The target is a cupin domain-containing protein from Pseudomonadota: MAIPHTHPGQPVDIAAAVAAGALSATALFKSRDLEVIRLLIPAGKGLPPHRVPGEITVQCVSGQIEIGLDGESAQLAPGQLLYLTGDAMHSVLAITDACALVTIALQAPSTVL

The starting design is a 75-residue helical minibinder: SKELRKMIKIHENFLFDVFKDLVAEEKKNNPGASFDKVWEDVLAKIEDMRFLFTGFFDPLVKKIRARLKKHMEEQ

The site combines hydrophobic strand residues, including target I37, L47 and I104, with the loop that follows L47. On binder helix 1, H11 and F14 meet target P48. On helix 2, D48 hydrogen-bonds to the backbone of target A27, while F51 and L52 rest against the strands. Every structure and binding effect described here is a computational prediction, not a measurement. Each candidate is made from the parent sequence, the best design so far, and all mutations are in the binder.

## Candidate 1: E26->F

With E26->F in helix 1, the binder is predicted to bind better. Neither side chain holds a contact with the target. Binder M7 newly meets target P49, but the contacts offer no direct explanation. F26 enters the parent sequence.

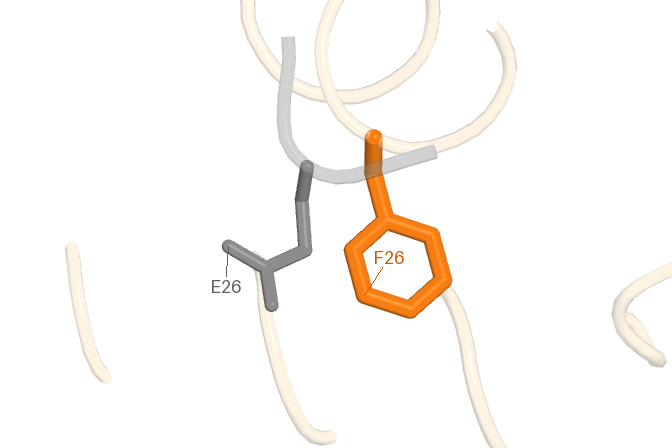
E26->F, with the old side chain gray and the new one orange; target residues, blue in close-ups, are too distant to appear. In every panel, a dashed line is a polar contact in that particular model; only those that persist from model to model count as bonds in the text.

## Candidate 2: V42->I

V42->I in helix 2 is expected to leave affinity about the same. The side chain grows by one carbon but engages the target in neither form. V42 stays.

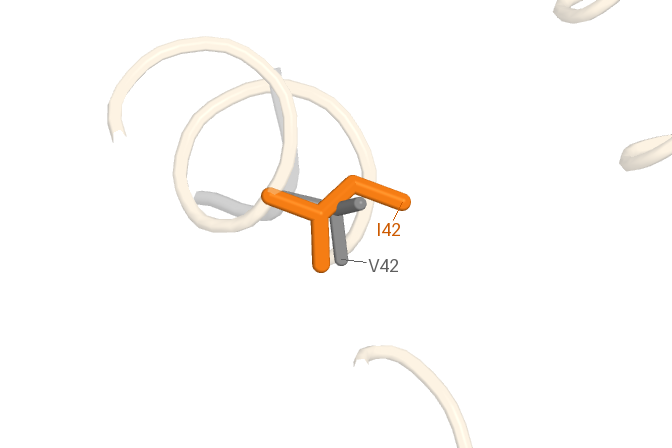
V42->I, with no target residue nearby.

## Candidate 3: K37->V

Predicted binding hardly changes with K37->V in helix 2, and K37 is retained. Neither residue engages the target. Binder M7 loses its contact with target P49, which suggests that this contact matters little.

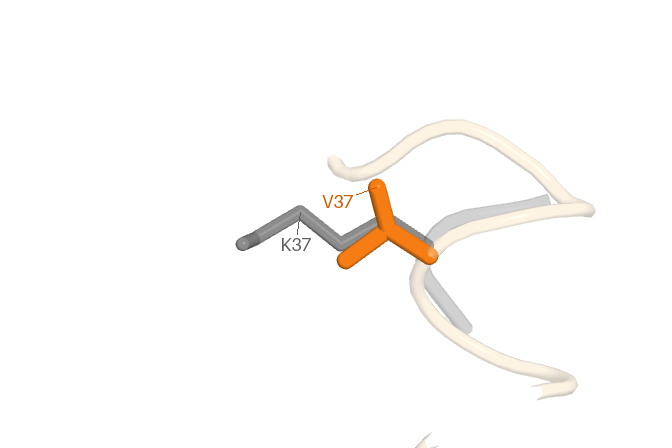
K37->V, with no target residue in range.

## Candidate 4: L22->Q and E74->A

Together, L22->Q in helix 1 and E74->A in helix 3 are expected to enhance affinity. Q22 grazes target A22, L23 and S24, where leucine had no lasting contact, while position 74 stays off the interface. A polar amide may suit this rim, but the two effects cannot be separated. Both mutations are kept.

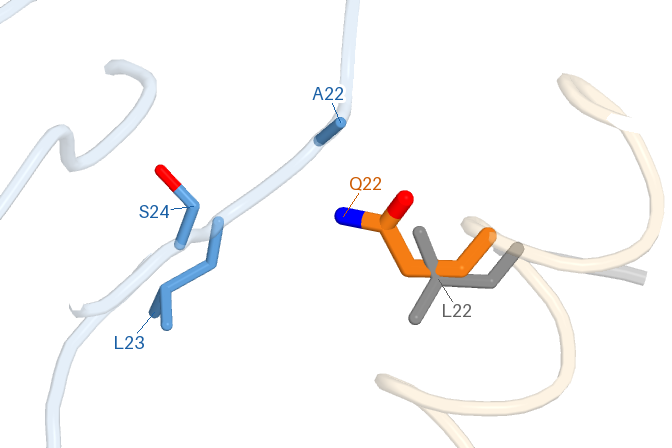
L22->Q beside target A22, L23 and S24.

## Candidate 5: F14->H and F51->S

Combining F14->H in helix 1 with F51->S in helix 2 is expected to reduce affinity greatly. In the parent sequence, F14 lies against target L23, L47 and P48, and F51 against target I37 and I104. With both made polar, the binder cannot be placed reliably, probably for lack of hydrophobic packing. Both phenylalanines stay.

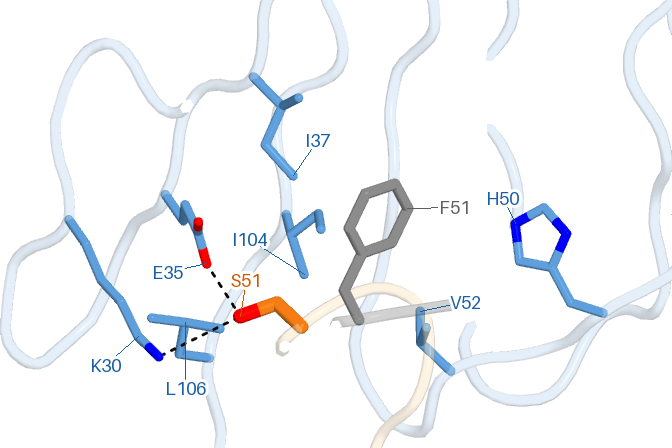
F51->S among target residues including I37, H50 and I104.

## Candidate 6: V42->I

Made in a parent sequence that now carries Q22 and A74, the V42->I variant is predicted to bind better and is adopted. Position 42 still lies off the interface. Binder F51 gains target H50, while binder M7 and M49 leave target P49 and L23, respectively, and binder D21 loses its salt bridge to target K45. The effect seems indirect and may depend on the surrounding sequence.

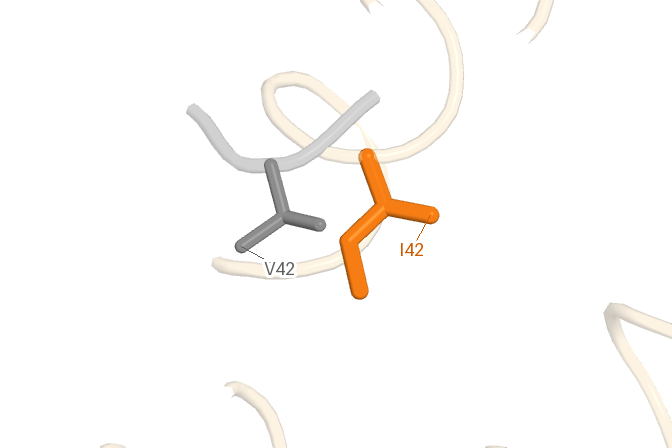
V42->I, too far from the target for its residues to appear.

## Candidate 7: F14->N

The F14->N variant is predicted to bind far worse and is discarded. The binder sits differently, with N14 lying against target R51 and hydrogen-bonding to it, backbone included. These polar contacts apparently cannot replace a ring covering target L23, L47 and P48.

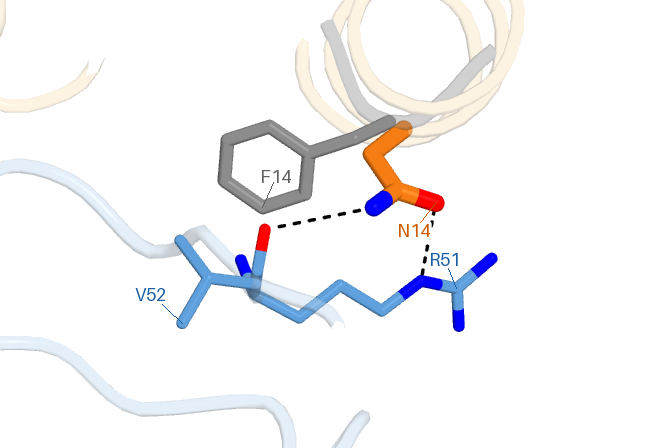
F14->N near target R51 and V52, with the old binder laid onto the new pose.

## Candidate 8: D48->N and L52->F

A large drop in predicted affinity follows D48->N and L52->F, both in helix 2. D48 touches target T26 and bonds to the backbone of target A27, whereas N48 makes both kinds of contact with target A25. F52 keeps leucine's partners, target L47 and H50, and adds L39. Either the moved bond or the added bulk could be responsible, and neither mutation is kept.

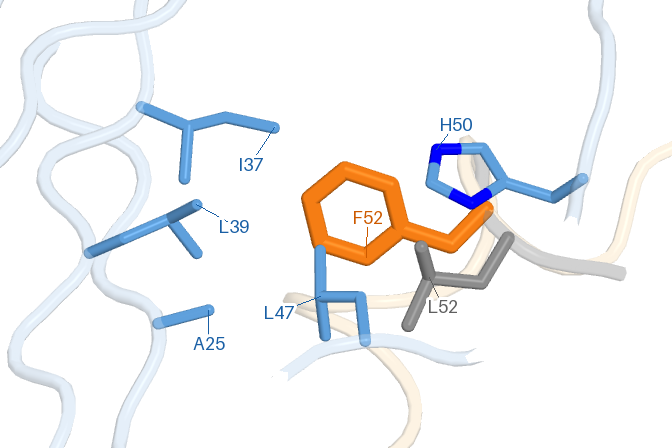
L52->F with target A25, I37, L39, L47 and H50.

## Candidate 9: L52->F

On its own, L52->F is also expected to reduce affinity sharply. The ring reaches target I37 as well as L47 and H50, but the binder shifts, and its F51 trades target I37 and H50 for L106. A rigid ring at 52 seems to displace its neighbor, which could account for the previous result without D48->N. L52 stays.

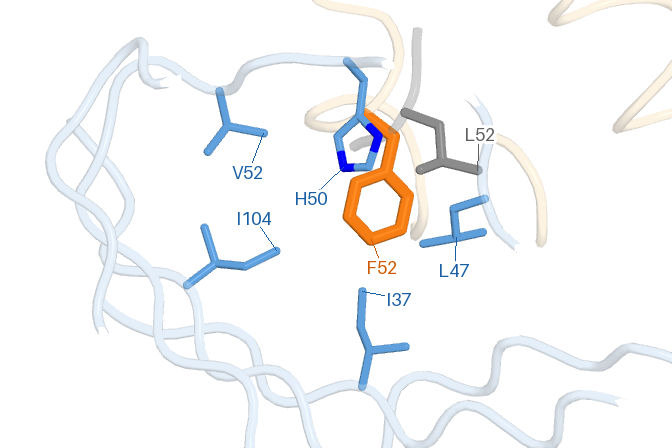
L52->F with target I37, L47, H50, V52 and I104.

## Candidate 10: F14->W

With F14->W, the binder is predicted to bind about as well as before. Tryptophan preserves the packing against target L23, L47 and P48, so a large aromatic face appears sufficient. Its added hydrogen bond to the backbone of target G46 brings no evident gain, and F14 remains.

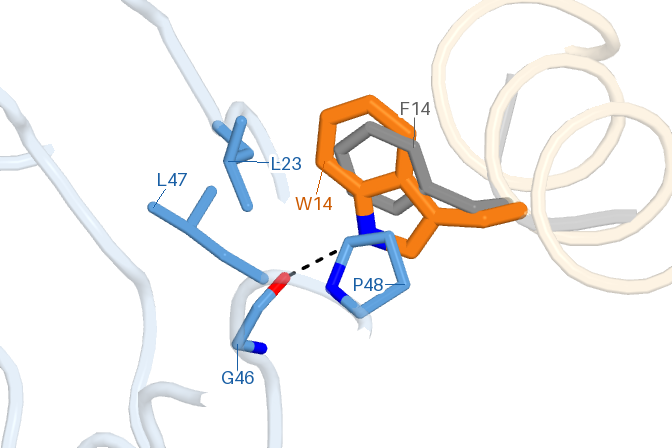
F14->W against target L23, G46, L47 and P48.

## Candidate 11: L52->M

L52->M leaves expected affinity essentially unchanged and is not adopted. Methionine keeps target L47 and H50 and also touches P48. Nonpolar and flexible, it can probably fit leucine's space in a way that phenylalanine cannot.

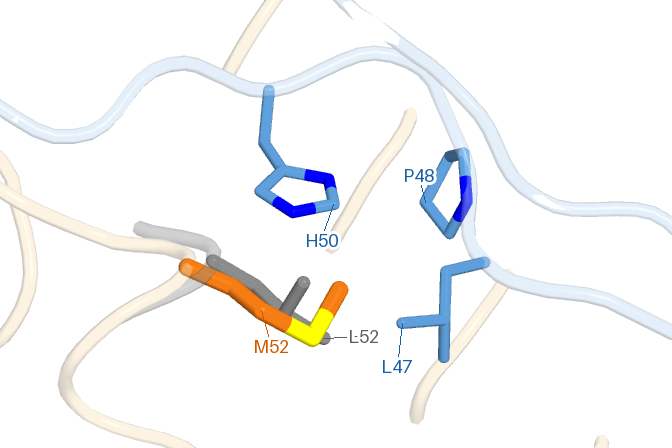
L52->M beside target L47, P48 and H50.

## Candidate 12: F51->M

The binder carrying F51->M is predicted to bind much worse, so F51 stays. Methionine still reaches target I37 and I104 but exchanges H50 for V52. Hydrophobicity alone seems inadequate here, and the flat ring may fill the space better than a thin chain.

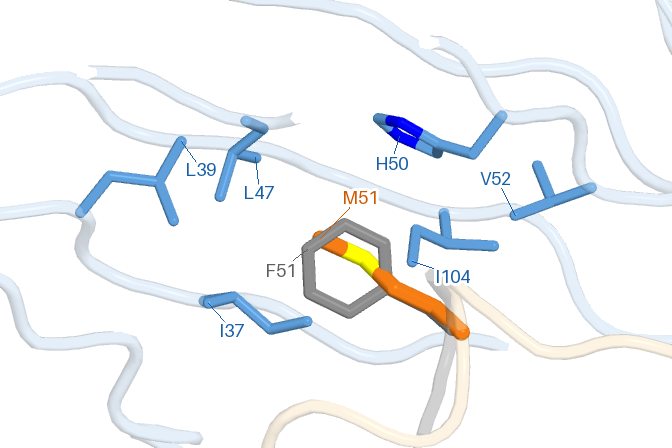
F51->M among target residues including I37, H50, V52 and I104.

## Candidate 13: F14->M

F14->M is expected to reduce affinity substantially and is rejected. Methionine holds target P48 but loses L23 and L47, presumably because it lacks the breadth of a ring. A new salt bridge from binder D17 to target K45 does not compensate.

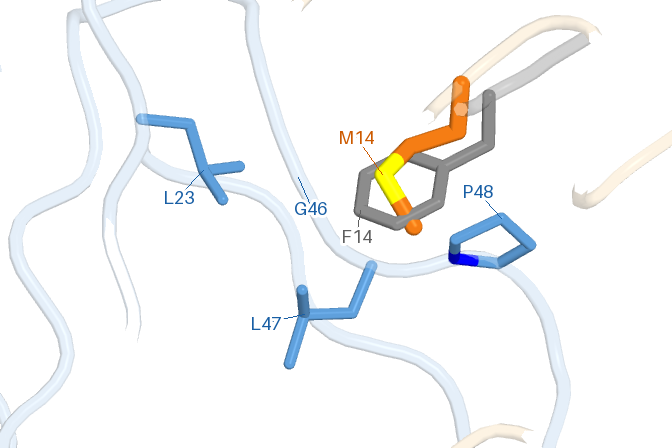
F14->M near target L23, G46, L47 and P48.

## Candidate 14: L52->E

Predicted affinity falls steeply with L52->E, and the parent sequence stands. No dependable bound arrangement emerges. Taking leucine's place against target L47 and H50 would probably strip water from a charged carboxylate, which is costly.

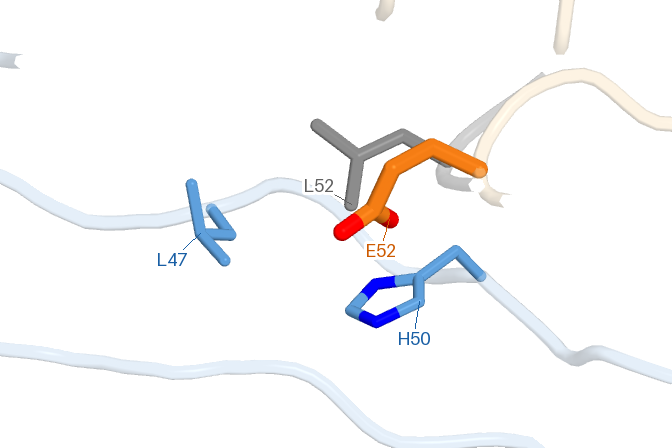
L52->E laid onto the earlier pose, beside target L47 and H50.

## Candidate 15: F14->H

With F14->H alone, the binder is predicted to bind far worse. Histidine keeps target P48 and, like tryptophan, bonds to the backbone of target G46, but it loses L23 and L47. The comparison suggests that hydrophobic coverage matters more than that bond. F14 is retained.

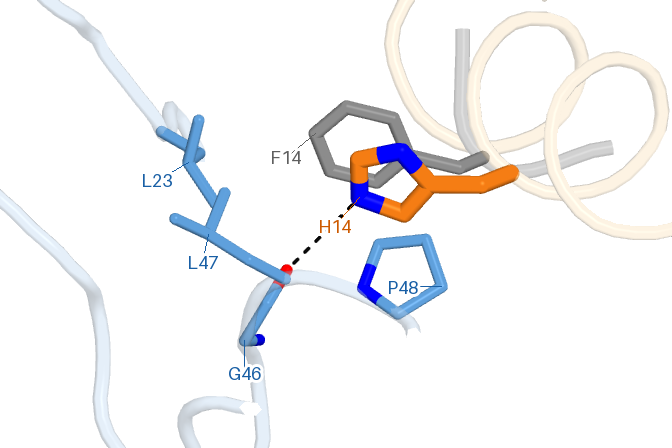
F14->H near target L23, G46, L47 and P48.

## Candidate 16: H11->Y

H11->Y in helix 1 is expected to reduce affinity and is set aside. Both residues rest on target P48 and hydrogen-bond to the backbone of target P49, and binder F51 gains target V52. The contacts do not explain the loss.

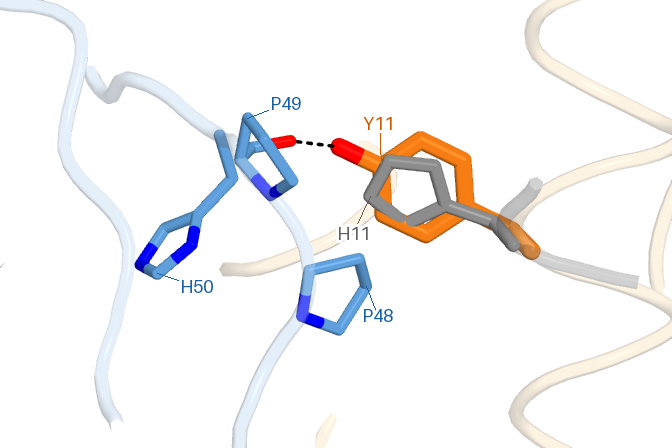
H11->Y beside target P48, P49 and H50.

## Candidate 17: D48->F

The D48->F variant is predicted to bind worse. Phenylalanine spreads over target A25, T26 and A27 but gives up the hydrogen bond to the A27 backbone. This strand may be better served by a polar partner than by extra packing. D48 stays.

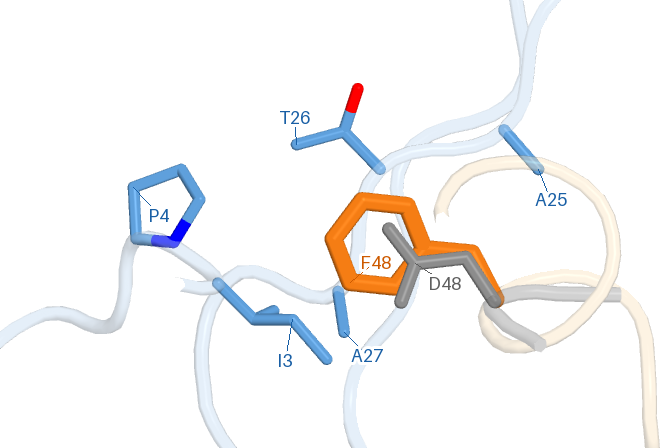
D48->F with target I3, P4, A25, T26 and A27.

## Candidate 18: H11->M and L52->H

Pairing H11->M with L52->H is expected to reduce affinity severely, and neither is kept. The binder's placement becomes uncertain. Methionine lacks histidine's side-chain donor for the target P49 backbone, and H52 would bring a polar ring to target L47, so either could contribute.

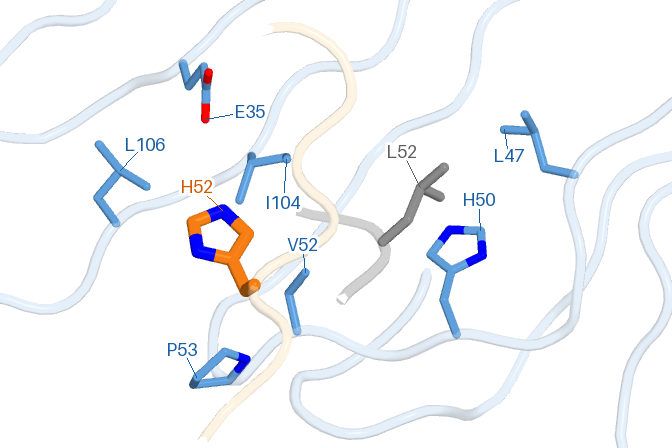
L52->H laid onto the earlier pose, near target residues including L47, H50 and V52.

## Candidate 19: F51->N and L52->Y

With F51->N and L52->Y, the binder is predicted to bind much worse, and both are discarded. It finds no convincing position on the target. Asparagine removes the ring facing target I37, H50 and I104, while tyrosine may crowd leucine's space, though their shares of the loss are unknown.

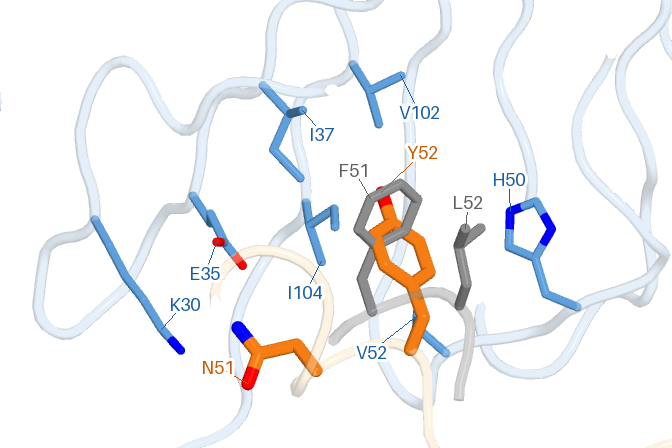
F51->N and L52->Y laid onto the earlier pose, near target residues including I37, H50 and I104.

## The final design

Candidate 6 is the best overall. It carries L22->Q, E26->F, V42->I and E74->A and is predicted to bind far better than the starting design, with a confidently modelled interface.

Its sequence is: SKELRKMIKIHENFLFDVFKDQVAEFKKNNPGASFDKVWEDILAKIEDMRFLFTGFFDPLVKKIRARLKKHMEAQ

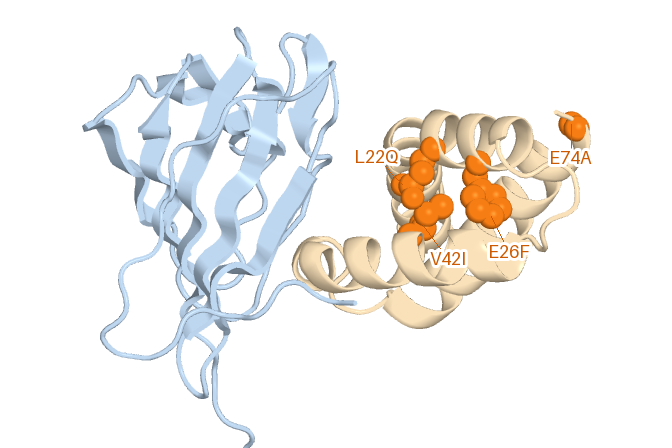
The final complex, with the target pale blue, the binder pale orange and the side chains that differ from the start as orange spheres.

## What this target wants

The predictions favor a hydrophobic center built on three binder positions. Position 14 needs a large aromatic, phenylalanine or tryptophan, spanning target L23, L47 and P48. Position 51 does best with phenylalanine against target I37, H50 and I104. Position 52 takes leucine or methionine against target L47 and H50.

Around this center, binder H11, D48 and T54 hydrogen-bond to the target backbone at P49, A27 and R51, respectively. Binder V18 and M49 add packing against target L23 and A25, although they, like T54, are untested by mutation.

The predictions argue against polar residues in the center, methionine at 14 or 51, a ring at 52, tyrosine at 11 and phenylalanine at 48. They favor keeping the central contacts intact and seeking gains at the rim or away from the interface, where all the retained mutations lie.